# Reading a nanobody interface with NlpE, swap by swap

Let's begin with the surface our nanobody covers. It belongs to the copper resistance protein NlpE from Mesonia, and it is built mostly from loops, with some strand and a little helix. Acidic side chains and tyrosines sit among prolines and small hydrophobic patches.

Here is the target: MKIKILGSILVLFNLLSCNPTSIDYVGVYEGKLPCDGCDEVETKLTLKEDEAYMLYEIYKSSNGNEIKRITGNFEWTDTQDVLVIQQVEALPIYFKIEENRVIQLDPQGKSYSNEQDYILTKIEE

And here is the starting nanobody: QLQLVESGGGLVQAGGSMRLSCAASRNIPLVIVGWHRQAPGKQRELVAKIFFGETTYADSVKGRFTISRDNTKNTVYLQMNSLKVEDTAVYYCAAAGERNHNLYWGQGTQVTVSS

In silico complex, binder last:
């Protein structure tokens, strides 16, 4: 990025991308996640360029399903390629961004011991 | 389904003490536990929580209330001392395990502080 020459380099302001990752994270991700107190959560996460998200969840249980839809803006964390969804009266939700998938992290932003159970795969639009 | 059941509420005179208990219906690791309250005509507010071992209190209860837990009994406690009429509310237990991000809530227990 030639205009971002800091050197002699330069420029005290940065023309940094608002996206702190080189990964093309924009898209829709789907998977089935573990649940404490239910059988599983069918999850659809939509991420957009303006840091908007939509999170659609179906909590599966023998007594019936519960659907939740959450929208808002995510924030990038200090950890590379990790974003957080802050919530009122609920735990923060962390996702690690990878090529063609995201991985849900625990409420402290750390990997679960069985990371493979927490993958949402990017789907073609 | 994880259920939370509060107990220990009731009527108490101002200046008195009361201990609330919250029992979890399943023995799962809980990473956040807390107490919230809702007074008539007001929004529900955080009273105290334990989040991965770090304790937080609302300013209005600091020094008077103590949250604690007993992992062997799957039980969370709220010790309330020096109670004021303003502490009158329905008190709700909240908790979450580490495997999802949503809080489970109890049905609430009424605490009434009379002058």
């Amino acid at each position: 990025m030639k205009i971002k020459i800091l050197g002699s380099i330069l420029v005290l302001f940065n023309l940094l991308s608002c996206n702190p990752t080189s990964i093309d994270y924009v898209g829709v991700y789907e998977g089935k996640l573990p649940c404490d107190g239910c059988d599983e959560v069918e999850t659809k996460l939509t991420l957009k360029e303006d840091e908007a998200y939509m999170l659609y969840e179906i909590y599966k249980s023998s007594n019936g399903n519960e659907i939740k839809r959450i929208t808002g803006n995510f924030e990038w964390t200090d950890t590379q390629d990790v974003l957080v969804i802050q919530q009122v009266e609920a735990l923060p939700i962390y996702f690690k961004i990878e090529e063609n998938r995201v991985i849900q992290l625990d409420p402290q932003g750390k990997s679960y011991s069985n990371e493979q159970d927490y993958i949402l795969t990017k789907i073609e639009e | 389904q994880l259920q939370l059941v509060e107990s220990g509420g009731g009527l108490v005179q101002a200046g008195g003490s009361m201990r609330l208990s919250c029992a979890a219906s399943r023995n799962i690791p809980l990473v956040i536990v807390g107490w919230h309250r809702q007074a008539p005509g007001k929004q529900r507010e955080l009273v105290a929580k334990i989040f991965f071992g770090e304790t937080t209190y609302a300013d209005s209860v600091k020094g008077r209330f103590t949250i604690s837990r007993d992992n062997t009994k799957n039980t969370v406690y709220l010790q309330m001392n020096s109670l004021k009429v303003e502490d009158t509310a329905v008190y709700y237990c909240a908790a979450a395990g580490e495997r999802n991000h949503n809080l489970y809530w109890g049905q609430g227990t009424q605490v009434t502080v009379s002058s």

Every structure and outcome we discuss is computed, with a score of the predicted interface standing in for any experiment. We compare each mutant with the working design, meaning the best one so far. Swaps are always in the binder, and numbering runs sequentially along each chain, without an antibody scheme.

## L to R at position 103

We start in CDR3 with L to R at position 103, which is predicted to be deleterious. The leucine rests against the target's A90, whereas the arginine mutant cannot be placed with confidence. A long, charged side chain probably suits this nonpolar contact poorly, and we keep the leucine.

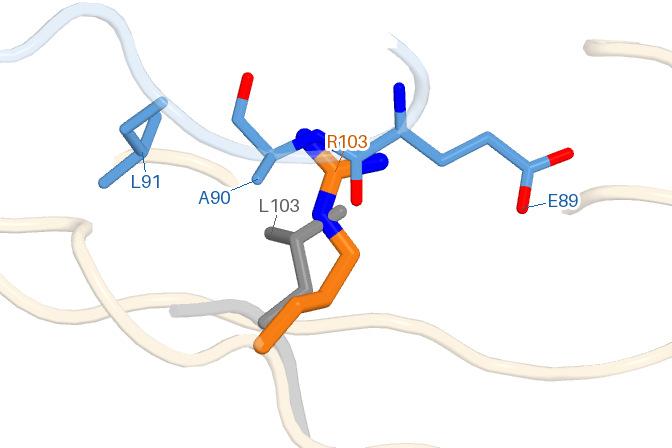
L to R at position 103, laid onto the earlier pose, with the old side chain gray, the new one orange and target residues E89, A90 and L91 blue. These views use one predicted model apiece and draw its polar contacts as dashes; only those that persist from model to model count as bonds in the text.

## H to P at position 101 and L to N at position 103

With H to P at position 101 and L to N at position 103, the modelled interface deteriorates. Beforehand, the histidine hydrogen-bonds to target E57 and touches I93, while the leucine meets target A90. Afterwards there is no reliable pose. Proline may distort CDR3, or asparagine may be too polar, but we cannot separate the two. Neither is kept.

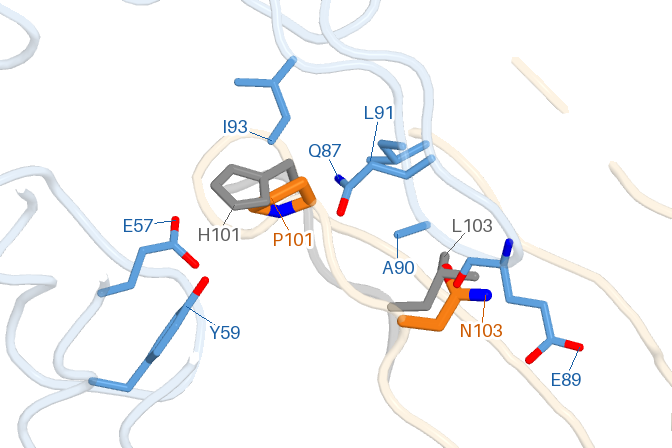
H to P at position 101 and L to N at position 103, laid onto the earlier pose, near target E57, Y59, A90 and I93.

## F to Y at position 52

Over in CDR2, F to Y at position 52 is predicted to be beneficial. Phenylalanine lies against target P107 and Q108, and tyrosine retains only Q108. A ring bearing a hydroxyl may be a better neighbour for that polar glutamine, though the contacts alone don't explain the gain. This mutant becomes the working design.

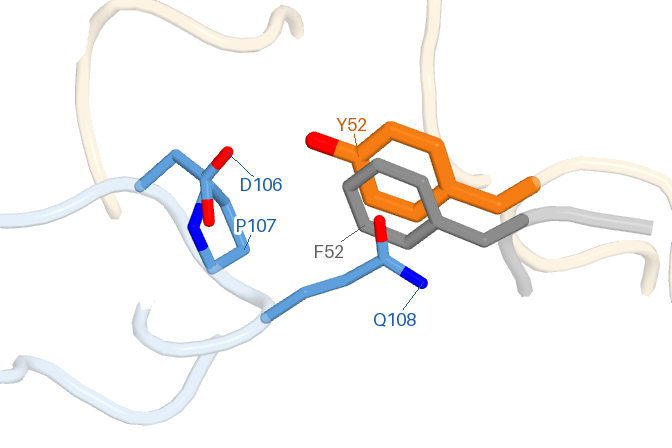
F to Y at position 52, beside target D106, P107 and Q108.

## N to W at position 102

Back in CDR3, N to W at position 102 is predicted to destabilize the complex severely. The asparagine fits against Y59 and K68 on the target's strands. Tryptophan yields no trustworthy pose, so we can only infer that the site prefers something compact and polar. Asparagine stays.

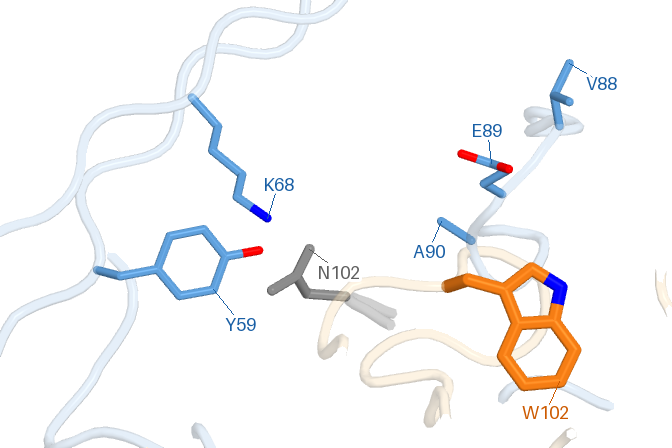
N to W at position 102, laid onto the earlier pose, near target Y59, K68 and E89.

## Y to P at position 104

The mutant with Y to P at position 104 is far inferior by the score. This CDR3 tyrosine only grazes target C35 and G37, yet with proline the binder's placement becomes uncertain. Such light contacts hardly explain the loss. Perhaps proline, which restricts the backbone and lacks an amide hydrogen, disturbs the loop's shape. We keep tyrosine.

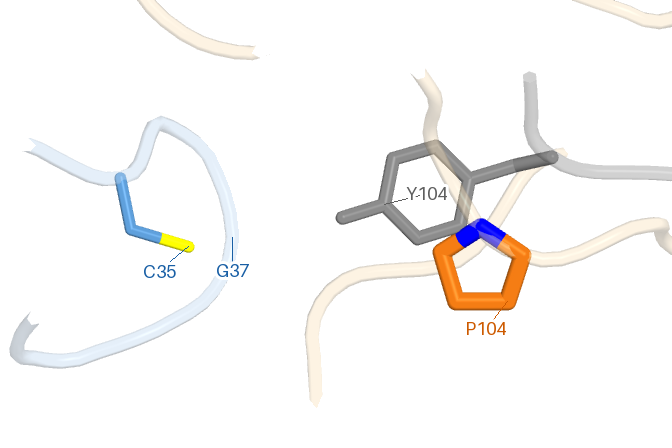
Y to P at position 104, with target C35 and G37.

## I to W at position 32

Now take I to W at position 32, in CDR1: the modelled interface improves. Both side chains press against target L91, but the broad indole plausibly covers that leucine better. Binder L103 now reaches it too, and binder Y104 settles against target G37, hydrogen-bonding to its backbone. Binder F51 loses touch with target Q108. We carry the tryptophan forward.

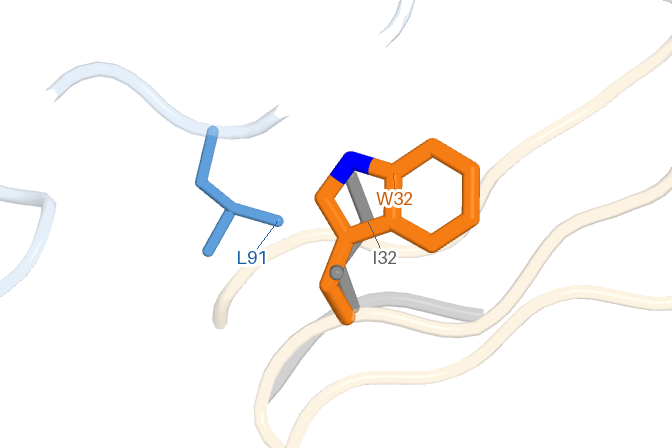
I to W at position 32, with target L91.

## Y to W at position 52 and G to P at position 97

Together, Y to W at position 52 and G to P at position 97 are predicted to be strongly deleterious. Tryptophan meets target Q108 as tyrosine does, and in CDR3 proline leans on target D36, which glycine only brushes. Binder N102 gains contacts with target Y59 and K68, but binder Y104 loses its hold on target G37. Either a stiffened loop or an oversized ring could be responsible, and we drop both swaps.

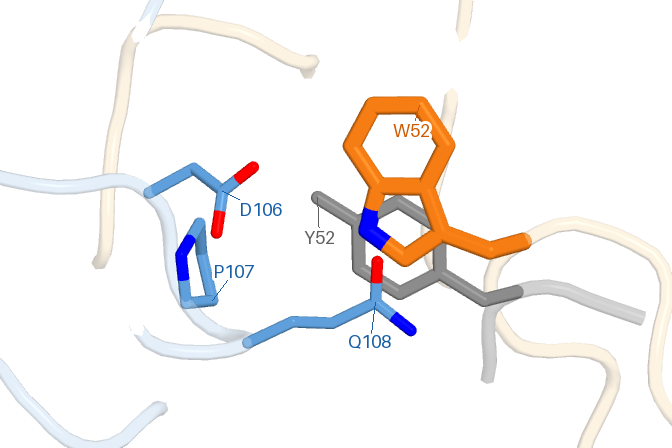
Y to W at position 52, beside target D106, P107 and Q108.

## H to I at position 101

H to I at position 101 is predicted to destabilize the complex. Isoleucine preserves the contact with target I93 and adds a backbone hydrogen bond to L91, but cannot replace histidine's bond to E57. Nearby, binder N102 loses contacts with target Y59 and K68, and binder Y104 its bond to target G37. The cost may therefore be spread along CDR3. Histidine remains.

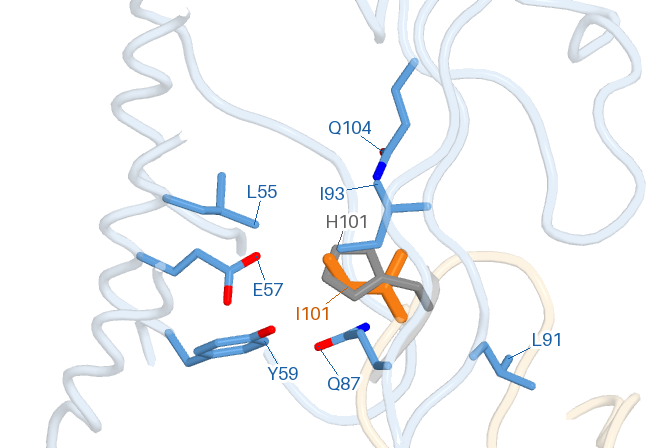
H to I at position 101, among target E57, Y59, Q87, L91 and I93.

## H to T at position 101

At the same site, H to T at position 101 is predicted to be neutral. Threonine makes no persistent target contact, giving up both E57 and I93. As in the isoleucine mutant, binder R99 picks up target C35, and binder Y104 loses its bond to target G37. So the E57 bond seems dispensable in this background, and isoleucine's penalty may instead reflect its disturbance of binder N102. With nothing gained, the working design keeps histidine.

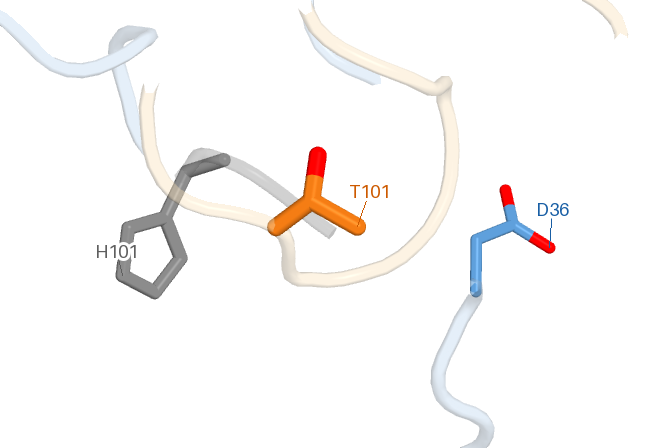
H to T at position 101, with the old binder laid onto the new pose and target D36 drawn.

## G to S at position 97 and R to Y at position 99

Combining G to S at position 97 with R to Y at position 99 is predicted to stabilize the complex. Serine turns glycine's faint contact with target D36 into a hydrogen bond. Arginine lies along target P34, C35 and D36, while its replacement sets an aromatic ring against target Y112.

The neighbours adjust as well. Binder H101 gains a hydrogen bond to target Q87, and binder E98 gives up its backbone bond to target D36 and approaches P107 and the similarly charged D106. We can't credit either swap alone, and both enter the working design.

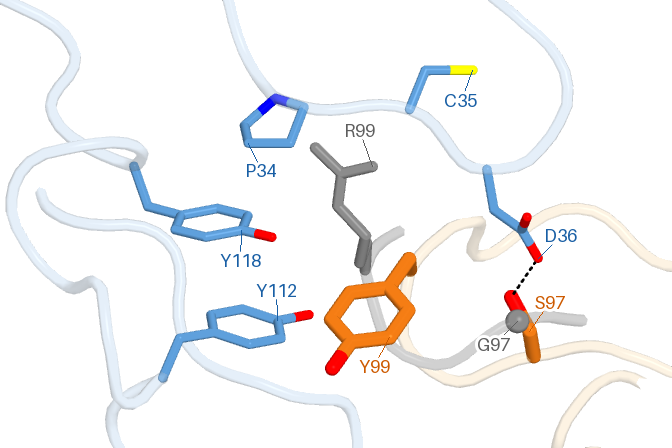
G to S at position 97 and R to Y at position 99, with target P34, C35, D36 and Y112.

## N to R at position 102

With N to R at position 102, the modelled interface deteriorates sharply. Asparagine hydrogen-bonds to target Y59 and touches K68; arginine lies against Y59 and forms a salt bridge with target E66. That sounds attractive, but binder H101 loses contacts with target Q87 and L91. As with tryptophan, the likely problem is accommodating a large side chain. We stay with asparagine.

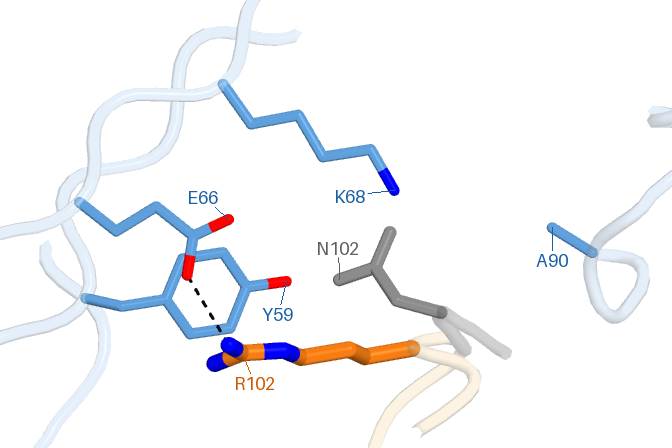
N to R at position 102, with target Y59, E66, K68 and A90.

## H to M at position 101

H to M at position 101 is predicted to be highly deleterious. By now, histidine hydrogen-bonds to target E57, Y59 and Q87. Methionine retains the contacts with target L91 and I93 and even reaches P107, but forfeits those side-chain bonds. Remember that threonine's neutral result comes from a background with a sparser network. Histidine seems to matter more in this one, and we keep it.

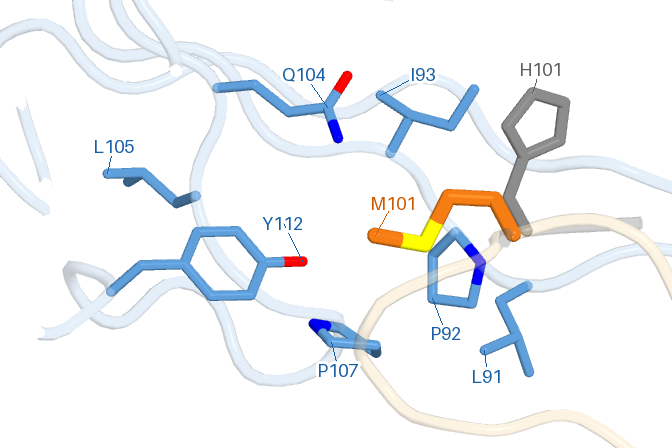
H to M at position 101, near target L91, I93 and P107.

## L to A at position 103

By the score, L to A at position 103 is markedly inferior. Leucine here sits against target E89, whereas alanine only skims E89 and A90. Binder H101 also loses contacts with target Q87 and L91. Leucine's nonpolar bulk probably both covers this patch and braces the loop, and it stays.

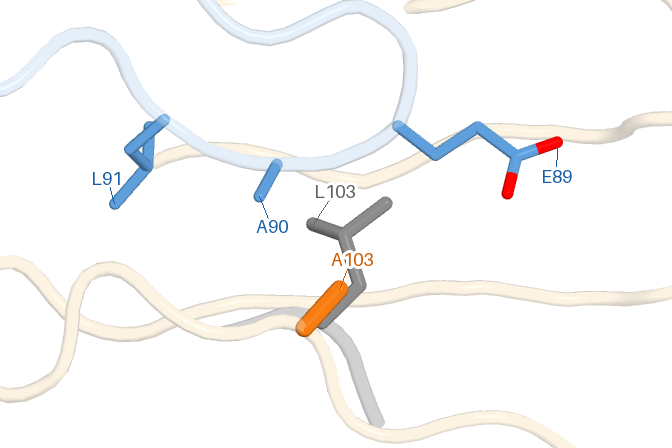
L to A at position 103, with target E89, A90 and L91.

## A to I at position 96 and Y to F at position 99

A to I at position 96, paired with Y to F at position 99, is predicted to destabilize the complex greatly. In the working design, these CDR3 residues touch target L91 and Y112 respectively. The mutant has no dependable pose. Isoleucine may crowd the leucine, or the tyrosine's hydroxyl may matter; this pair cannot tell us which. We take neither swap.

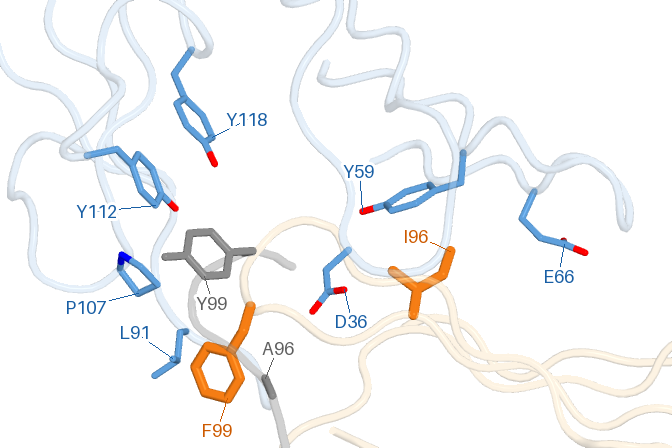
A to I at position 96 and Y to F at position 99, with target residues including D36, L91 and Y112.

## E to G at position 98 and H to L at position 101

Under E to G at position 98 and H to L at position 101, the modelled interface deteriorates badly. The glutamate touches target P107 and bonds through its backbone to Y112, while histidine holds its polar network. The mutant's position is too uncertain to read contacts from. Leucine cannot make histidine's side-chain bonds, and glycine may loosen CDR3, so either could contribute. Both are set aside.

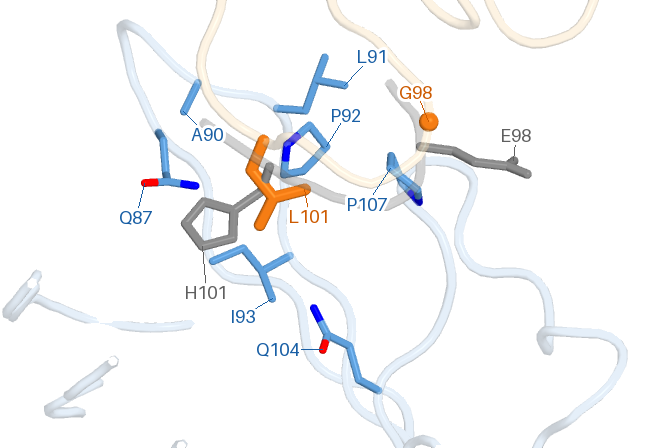
E to G at position 98 and H to L at position 101, near target Q87, L91, I93 and P107.

## S to T at position 97

The mutant with S to T at position 97 is superior by the score. Serine's hydrogen bond to target D36 disappears, threonine makes only glancing contact with D36 and L91, and binder H101 loses its packing against target L91. These contacts don't account for the gain. One possibility is that the branched side chain steadies CDR3. Threonine joins the working design.

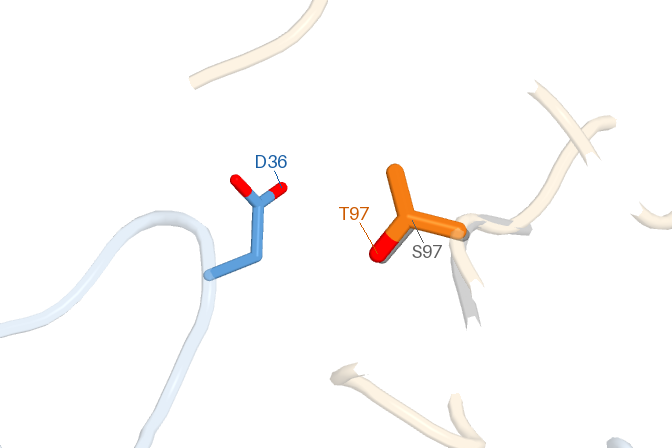
S to T at position 97, with target D36.

## Y to N at position 52

Returning to CDR2, Y to N at position 52 is predicted to be severely deleterious. Asparagine hydrogen-bonds to target Q108, where tyrosine offers a ring to rest against. Meanwhile binder E98 parts from target P107, and binder H101 loses its bonds to target Y59 and Q87. The ring may help seat the whole nanobody in a way that a small amide cannot. We retain tyrosine.

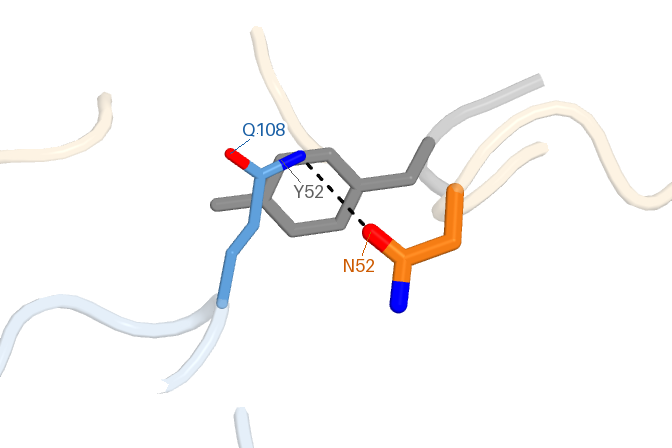
Y to N at position 52, with the old binder laid onto the new pose and target Q108 drawn.

## E to Y at position 98

With E to Y at position 98, the modelled interface deteriorates. Tyrosine replaces a like-charge encounter with target D106 by a hydrogen bond, keeps the backbone bond to Y112, and nestles against D106, P107 and Y112. Locally that looks appealing. But binder H101 again loses its bonds to target Y59 and Q87, which may outweigh the local gains. Glutamate stays.

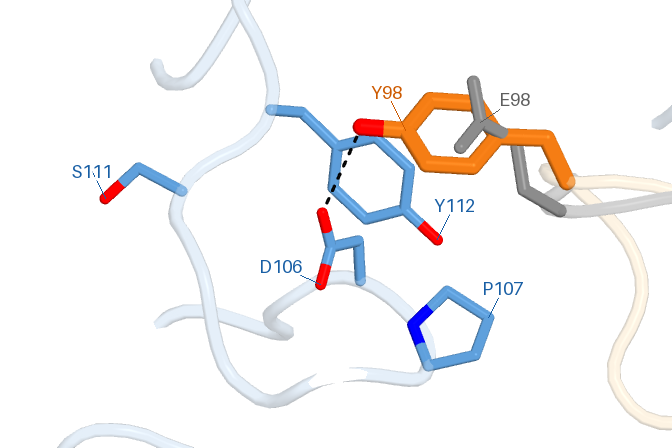
E to Y at position 98, with target D106, P107, S111 and Y112.

## What this surface asks of a binder

The best design of the series carries I to W at position 32, F to Y at position 52, G to T at position 97 and R to Y at position 99. It is far superior to the start by the score, and its interface is confidently predicted.

Its sequence is: QLQLVESGGGLVQAGGSMRLSCAASRNIPLVWVGWHRQAPGKQRELVAKIFYGETTYADSVKGRFTISRDNTKNTVYLQMNSLKVEDTAVYYCAAATEYNHNLYWGQGTQVTVSS

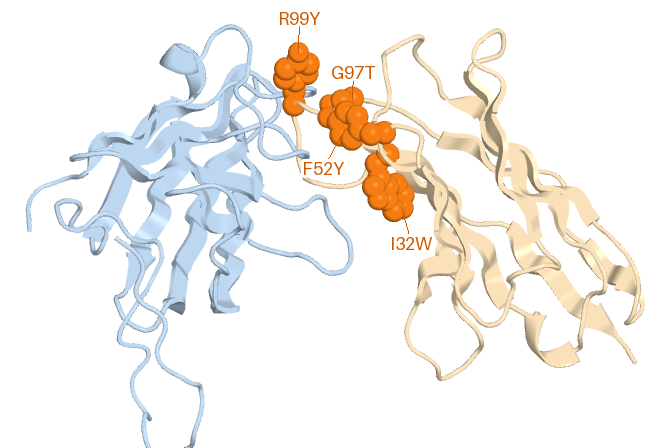
The whole final complex, with the target pale blue, the binder pale orange and side chains that differ from the start as orange spheres.

So what do the predictions favor? CDR3 carries most of the interface. Facing the target's strands, they favor histidine at 101, bonded to target E57, Y59 and Q87, and a compact asparagine at 102. Leucine at 103 covers target E89 and A90, and does better than either arginine or alanine. Around target D36, binder Y99, N100 and Y104 supply hydrogen bonds, with threonine preferred at 97 and glutamate over tyrosine at 98. Binder R26 and R44 add salt bridges to target D36 and E89 respectively, though no mutant tests them.

Outside CDR3, the predictions favor aromatic side chains: tryptophan at 32 against target L91, and tyrosine at 52 against target Q108.

They argue against bulk at 102, aliphatic replacements at 101, proline at 104 and loss of the ring at 52. They also suggest caution about any new salt bridge or hydrogen bond that comes at the expense of the network around binder H101.